# Reading a minibinder interface, edit by edit

We start with an 84-residue minibinder whose three helices and long first loop sit against the target, a gamma-glutamylcyclotransferase AIG2-like domain-containing protein. Every structure and binding outcome here is a computational prediction, and nothing comes from an experiment.

Target sequence: MKKRYYIAYGSNLNIRQMRMRCPSARIIGTSEIPDYELLFKGSRTGSYLTIEPKKGSRVPVAAWEVTVEDEQALDRYEGFPTFYYKTEMKLPIKGIRSGRIRMRNTFVYIMHENRPFGVPSRFYMATCLEGYRSFGFDETYLLDAIKTSRRMSHERK

Starting binder: GKAELARLYDESYEATPRQFLGPNPAAPPDTDESQDRHERKLRAVLRRLERESGDDRALQRKARELRFLLDDLSAYKKLEARGL

Predicted starting complex, target first:
Amino acid sequence: MKKRYYIAYGSNLNIRQMRMRCPSARIIGTSEIPDYELLFKGSRTGSYLTIEPKKGSRVPVAAWEVTVEDEQALDRYEGFPTFYYKTEMKLPIKGIRSGRIRMRNTFVYIMHENRPFGVPSRFYMATCLEGYRSFGFDETYLLDAIKTSRRMSHERK
Amino acid sequence: GKAELARLYDESYEATPRQFLGPNPAAPPDTDESQDRHERKLRAVLRRLERESGDDRALQRKARELRFLLDDLSAYKKLEARGL
């Protein structure tokens, strides 16, 4: 079965946890998703990262090569298709070792947009922050996402 | 014994990823009290792992993984205190 390139922007940036969740997954490189913003949304039981269109914004991401079995595990972890759906994106991936940029067909999980804004648990934030540090991403993306989601949770839409 | 300790780690640490890290509609609401209670549980498990793992490489690995999680939690709490 052909492997696929999975795009992580949240808790699956955490390398230790991703290796437990998807034992065969391999880090390919990093990229950014243009014209999207990070947001915290969820349900009564908790809030998690998602991305939604916003012109001029961007989201830092890591790319994993995943097997069919890894993708099945991710589907269960994400609550696909009910909580998150999948979409495909063609993205320039910068290789970890080589620094070379190659265009890749990737897939990414996105939370259904009608879910409410919320604040994540400290455990979720700690997990995402470790992931950001591992990939050298600017942590202010996460801090800005919390600020936006707190503001939006107080505004009726 | 060591098997009990490994099971206790699995129940405590694996529940953390499922309950706090991804959607679980059967889980109770995520409150500060529930998070503090779970953190105390994990720290107790870590103390036991560090005390009782001996030369067992699987238990030592579990202890390292749990220590990393708890250190990250402490780092996030410092950010939160600064007005995150």
């Amino acid at each position: 079965m052909k492997k696929r390139y999975y795009i992580a922007y949240g808790s699956n940036l955490n390398i230790r946890q991703m290796r437990m969740r998807c034992p065969s997954a391999r880090i390919i490189g990093t990229s950014e998703i243009p014209d999207y913003e990070l947001l915290f949304k969820g349900s009564r039981t908790g809030s998690y990262l998602t991305i939604e269109p916003k012109k001029g914004s961007r989201v830092p991401v890591a790319a994993w090569e995943v097997t069919v079995e890894d993708e099945q595990a991710l589907d269960r972890y994400e609550g696909f298709p009910t909580f998150y759906y999948k979409t495909e994106m063609k993205l320039p991936i910068k290789g970890i070792r080589s620094g070379r940029i190659r265009m890749r067909n990737t897939f990414v999980y996105i939370m259904h947009e009608n879910r409410p804004f919320g604040v994540p648990s400290r455990f979720y934030m700690a997990t995402c922050l470790e992931g950001y540090r591992s990939f050298g991403f600017d942590e202010t993306y996460l801090l800005d996402a919390i600020k936006t989601s707190r503001r939006m949770s107080h505004e009726r839409k | 014994g060591k098997a009990e300790l490994a099971r206790l780690y699995d129940e405590s640490y694996e529940a953390t990823p499922r309950q706090f890290l991804g959607p679980n509609p059967a889980a109770p609401p995520d409150t500060d009290e529930s998070q503090d209670r779970h953190e105390r549980k994990l720290r107790a498990v870590l103390r036991r792992l560090e005390r009782e793992s001996g030369d067992d490489r699987a238990l030592q690995r579990k202890a390292r993984e749990l220590r990393f999680l708890l250190d990250d939690l402490s780092a996030y709490k410092k950010l939160e205190a600064r007005g995150l």

Binder residues T16, F20, Q35, H38, L42 and L73 gather around F123, which lies on a target helix. Next door, target R122 forms salt bridges with binder D32 and D36. The binder's first loop hydrogen-bonds through its backbone to target Y48 and Y77, while helix 3 runs past target A126, L129 and R133.

Each trial is made from, and compared with, the best design so far, which we call the reference.

## 1. Q35Y

Does binding rise after Q35Y, in binder helix 2?

Result: No, predicted binding falls sharply. Q35 rests against target S121, R122 and F123 and hydrogen-bonds to the backbone of R122. The variant cannot be placed reliably, so we can only infer that a bulky ring fails to reproduce this fit. We keep Q35.

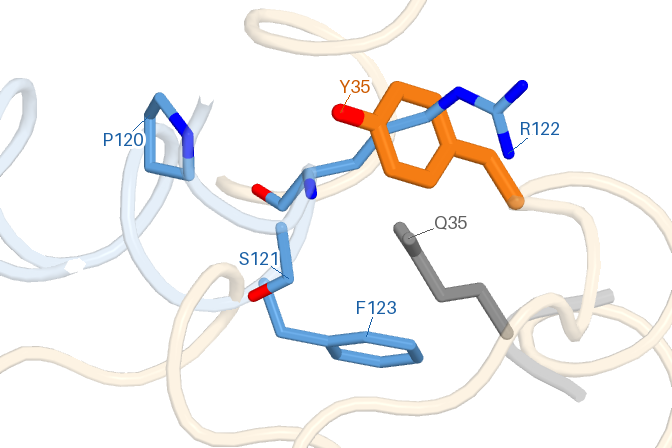
Q35Y laid onto the reference pose near target S121, R122 and F123, with the old side chain gray, the new one orange and target residues blue. Dashes in these pictures mark polar contacts in a single prediction; some don't hold up in repeat predictions, and the text doesn't count them.

## 2. Q35A

Now Q35A: good idea or bad idea for binding?

Result: Bad idea; modelled binding drops. Again there is no trustworthy structure to inspect. Alanine's side chain cannot hydrogen-bond to the target backbone, so glutamine's reach and polar tip probably both matter. The reference stands.

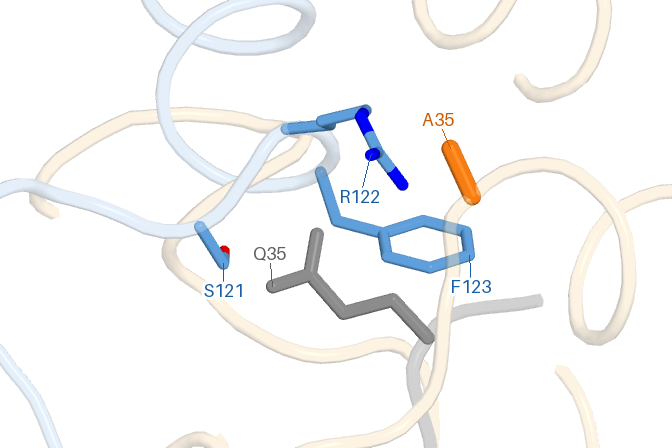
Q35A laid onto the reference pose beside target S121, R122 and F123.

## 3. P23V/N24H

What does P23V/N24H, in the first loop, do to complex formation?

Result: Complex formation is predicted to be disfavoured. P23 nestles among target Y48, E78 and F83, whereas N24 only grazes target T45. Losing proline's rigid ring may loosen the loop, but the variant's placement is uncertain and the edits cannot be separated. We keep neither.

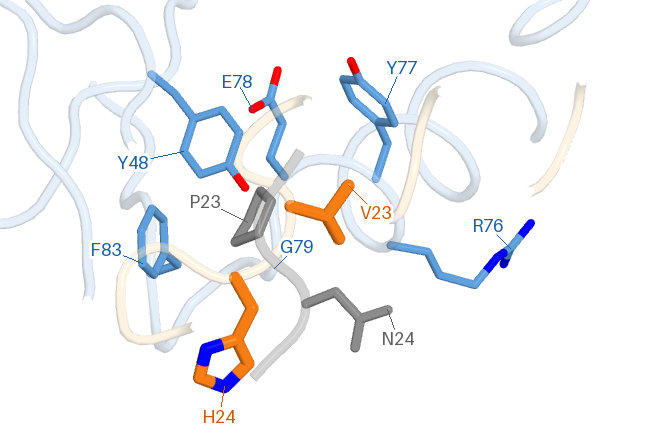
P23V/N24H overlaid on the reference pose near target Y48, Y77, E78 and F83.

## 4. D30P/L69F

Does binding rise with D30P/L69F, in the first loop and helix 3?

Result: Yes, predicted binding rises greatly. L69 has no lasting contact with the target, but F69 reaches target F123 and A126. P30 settles against target S121, which D30 only brushes. Elsewhere, binder R18 engages target Y77, while binder Y13 and L84 lose some packing.

The ring may bury more nonpolar surface, and proline may steady the loop. The credit belongs to the pair, and both enter the new reference.

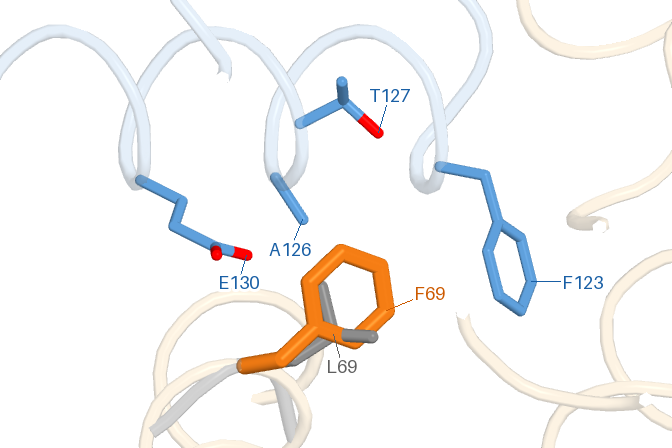
L69F, with the old binder laid onto the new pose, beside target F123, A126, T127 and E130.

## 5. P17D

Is P17D, in helix 1, a good idea or a bad one?

Result: Good idea; computed affinity rises by a wide margin. Proline makes no steady contact here. Aspartate forms a salt bridge with target R21, hydrogen-bonds to target Q17 and lies against target M20. Binder Y13 also regains target M20, although binder R18 lets go of target Y77.

A polar partner for the arginine plausibly helps, as may removing proline from a helix. We carry P17D forward.

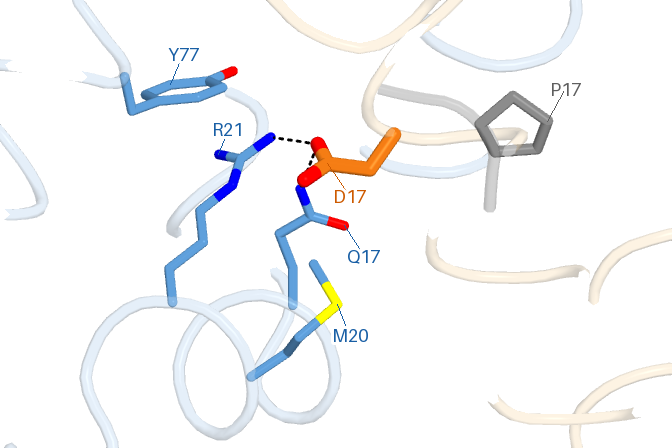
P17D with target Q17, M20, R21 and Y77.

## 6. E65S

How should E65S, in helix 3, affect complex formation?

Result: It is predicted to leave complex formation about the same. E65 lies against target R16 and forms a salt bridge with it; serine offers a hydrogen bond instead. The charge pair seems dispensable, but with nothing gained we keep E65.

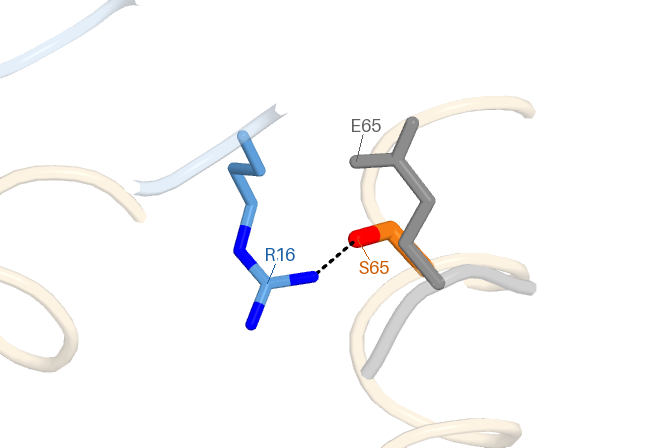
E65S beside target R16.

## 7. F69Y

Does F69Y, also in helix 3, raise binding?

Result: No, predicted binding stays flat. Both rings contact target F123, A126 and T127, and tyrosine adds hydrogen bonds to T127 and the backbone of F123. Those bonds may only repay the cost of taking a hydroxyl out of water. F69 stays.

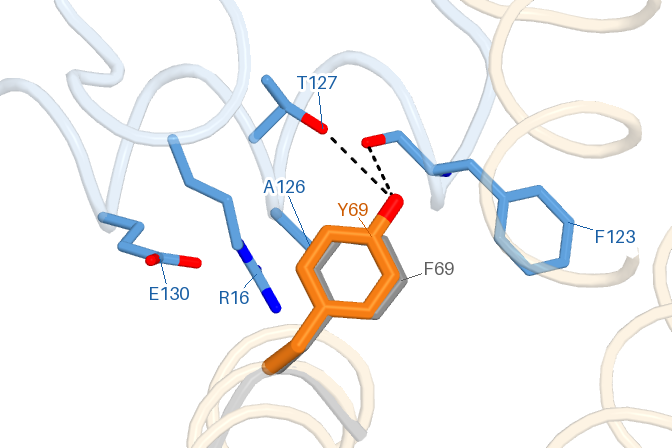
F69Y among target R16, F123, A126, T127 and E130.

## 8. Q35D

Back in helix 2, is Q35D a good idea or a bad idea?

Result: Bad idea; binding is expected to drop. Aspartate still touches target F123 but loses S121 and R122, including the backbone hydrogen bond. Binder D32 also loses its salt bridge to target R122.

Aspartate is shorter than glutamine and lacks its hydrogen-bond donor. Taken with tyrosine and alanine, it suggests that this site needs an amide at the proper reach. We retain Q35.

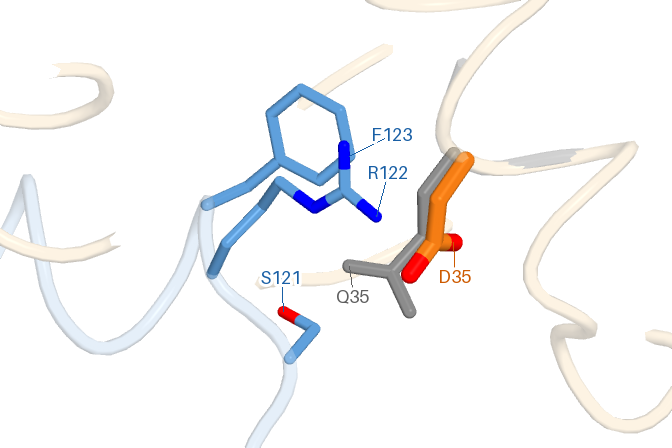
Q35D with target S121, R122 and F123.

## 9. N24E

What do you expect N24E, in the first loop, to do to the complex?

Result: Complex formation is predicted to be disfavoured. N24 skims target T45, and glutamate makes similarly faint contact with target R76, Y77 and F83. Binder P30 leaves target T45 while binder P23 gains target Y77. The loop may shift, but these contacts do not clearly explain the loss. N24 stays.

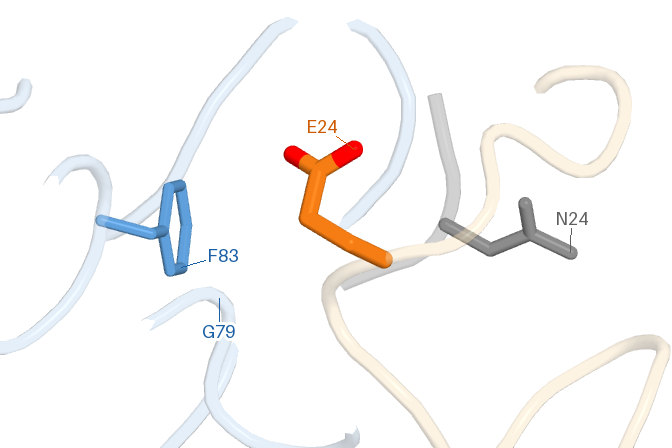
N24E near target G79 and F83.

## 10. Y13F/F20N

Does binding rise after Y13F/F20N, both in helix 1?

Result: No, modelled binding falls steeply. F13 keeps target R16 but loses tyrosine's contact with target M20 and its hydrogen bonds to target Q17. N20 gives up phenylalanine's packing against target S121 and F123, and hydrogen-bonds to target Y77, Y124 and T127 instead.

The new polar contacts apparently cannot replace what is lost, though either edit could be responsible. Both are dropped.

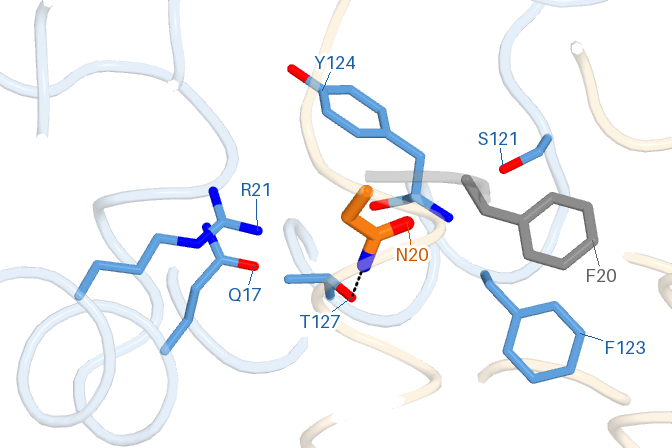
F20N with target S121, F123, Y124 and T127.

## 11. D72V

How about D72V, in helix 3: good idea or bad?

Result: Good idea; predicted affinity rises. Valine gives up the salt bridge to target R133, keeps target A126 and adds target L129. Its binder neighbours F68, L73 and Y76 gain packing along the same target helix, although binder Y13 and L21 lose some contacts.

A small hydrophobic side chain probably suits this alanine and leucine patch, and removing an acid near target E130 may also help. D72V joins the reference.

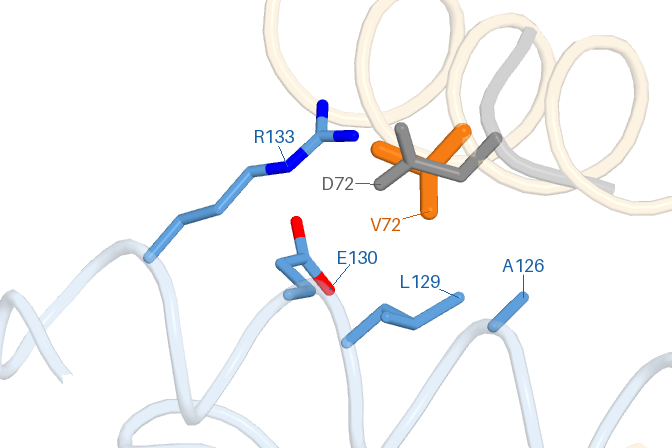
D72V with target A126, L129, E130 and R133.

## 12. Y9F/F20A

What happens to complex formation with Y9F/F20A, in helix 1?

Result: It is predicted to be strongly disfavoured. Y9 scarcely reaches target R16, and F9 holds no steady contact. A20 still touches target F123 but loses S121, and neighbouring binder L21 comes away from target Q17, Y124 and T127.

The ring at position 20 may brace this region, although this pair alone cannot establish that. The reference stands.

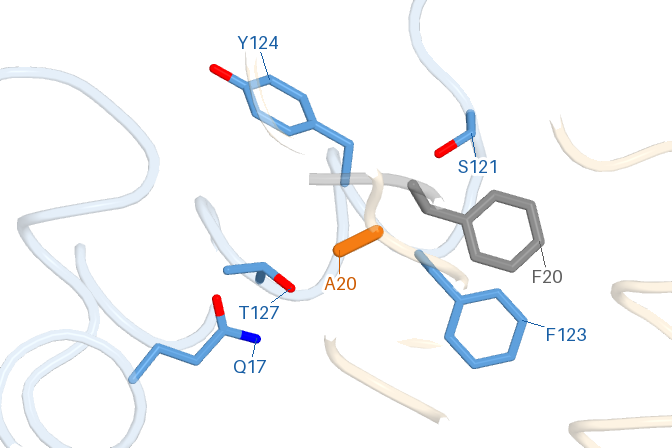
F20A with target Q17, S121, F123, Y124 and T127.

## 13. D17Q/L21Y

Does D17Q/L21Y, in helix 1 and the following loop, raise binding?

Result: No, computed binding falls. The new glutamine hydrogen-bonds to target Q17 and R21, replacing aspartate's salt bridge. Y21 keeps leucine's contacts with target F123, Y124 and T127 and adds hydrogen bonds there, but loses the backbone bond to target Y77. Binder P23 also leaves target Y48 and E78.

The larger ring may displace the loop, or the lost charge may matter. We keep neither edit.

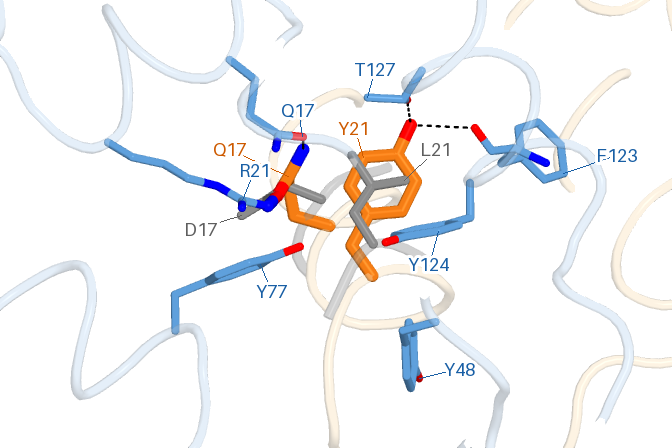
D17Q/L21Y with target Q17, R21, Y48, Y77, F123, Y124 and T127.

## 14. L21V

Is L21V a good idea or a bad idea for binding?

Result: Neither, really; predicted binding holds steady. Valine preserves packing against target F123, Y124 and T127, while losing target Q17 and the backbone bond to target Y77. The preserved packing seems sufficient for a smaller aliphatic side chain to serve. L21 remains.

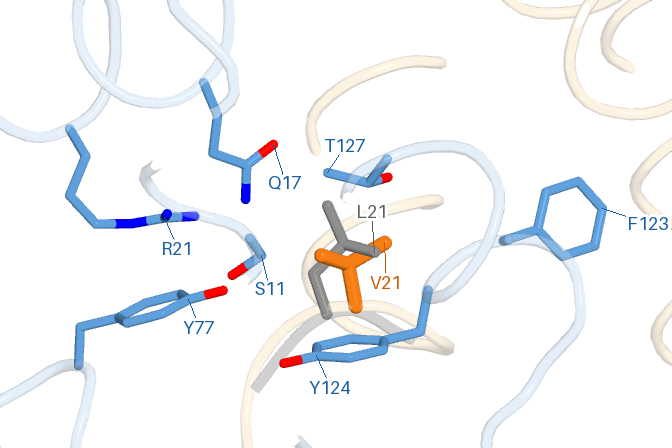
L21V with target Q17, Y77, F123, Y124 and T127.

## 15. E65D

What would you predict for the complex after E65D, in helix 3?

Result: Complex formation is predicted to be essentially unaffected. In the current reference, E65 only brushes target E130, while aspartate lies against target R16. Together with the serine trial, this suggests a tolerant position. We keep E65.

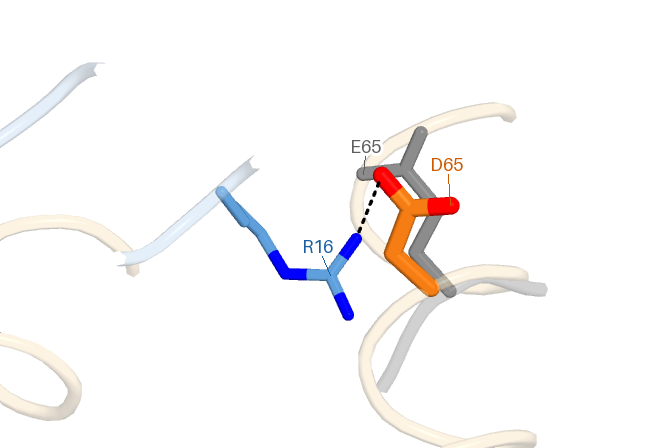
E65D beside target R16.

## 16. Y9F

Does binding rise with Y9F on its own?

Result: No, modelled binding stays flat. Either ring makes only glancing contact with target R16, so the hydroxyl appears to contribute little. Now recall trial 12: since Y9F alone is neutral, F20A is the likely source of that large loss. Y9 stays.

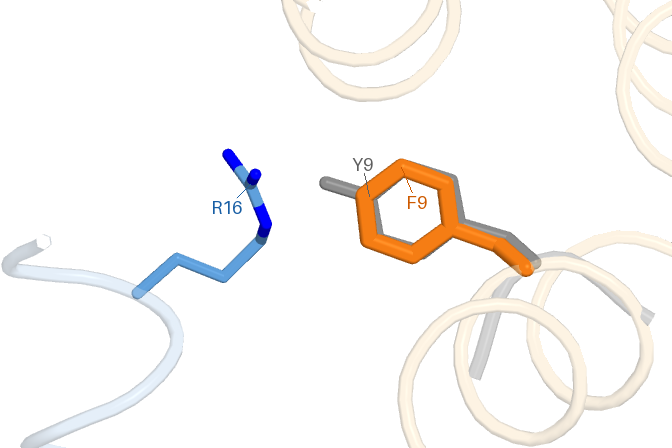
Y9F near target R16.

## 17. D17Q/F68R

Take D17Q/F68R, in helices 1 and 3: good idea or bad?

Result: Neither; binding is expected to hold steady. Glutamine trades the salt bridge with target R21 for a hydrogen bond and touches target Y77. F68 rests on target E130, which R68 hardly reaches despite its opposite charge.

Unless the edits offset each other, a neutral polar partner for target R21 is enough. That points toward L21Y as the trouble in trial 13, without proving it. The reference is unchanged.

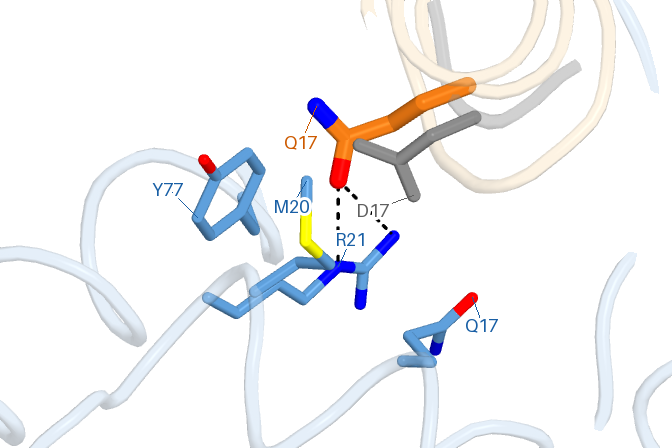
D17Q with target Q17, M20, R21 and Y77.

## 18. L84E

How does L84E, at the binder's C-terminus, affect complex formation?

Result: It is predicted to make little difference. Leucine lies against target L143 and I146, whereas glutamate just grazes target K147 and R150. Chain ends are often mobile, which may explain why losing this packing costs so little. We keep L84.

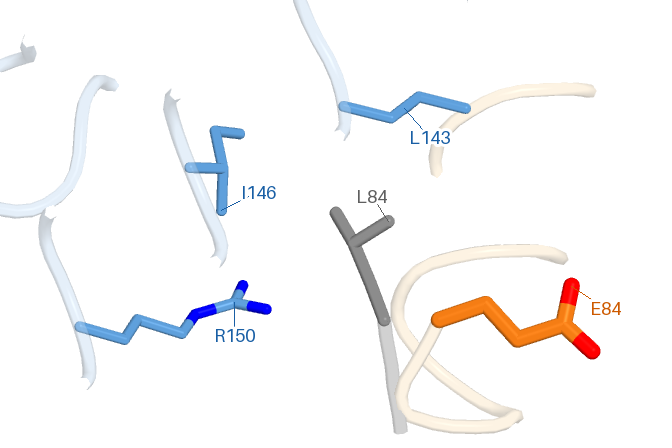
L84E with target L143, I146 and R150.

## What the target wants

The best design overall comes from trial 11 and carries P17D/D30P/L69F/D72V. It is predicted to bind far better than the start, with a confidently modelled interface.

Final binder: GKAELARLYDESYEATDRQFLGPNPAAPPPTDESQDRHERKLRAVLRRLERESGDDRALQRKARELRFFLDVLSAYKKLEARGL

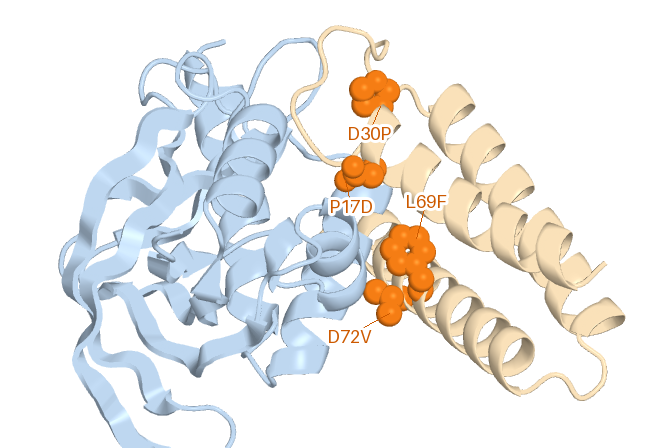
The final complex, with the target pale blue, the binder pale orange and the side chains changed by P17D/D30P/L69F/D72V as orange spheres.

The predictions favour a largely hydrophobic enclosure for target F123 and its helix. On the binder, that means phenylalanine at 20, leucine or valine at 21, and valine over aspartate at 72. Phenylalanine and tyrosine serve alike at 69, although the ring's benefit is seen only together with proline at 30.

Around this core, they favour precisely placed polar groups. Binder Q35 reaches the backbone of target R122, whose charge pairs with binder D32, D36 and E80. Aspartate at binder position 17, or perhaps glutamine, partners target R21.

Binder positions 9, 65 and 84 tolerate the edits tried. The predictions argue against replacing Q35, removing the ring at 20, or disturbing the loop at 21 to 24 with bulk or charge, even when the change brings new hydrogen bonds.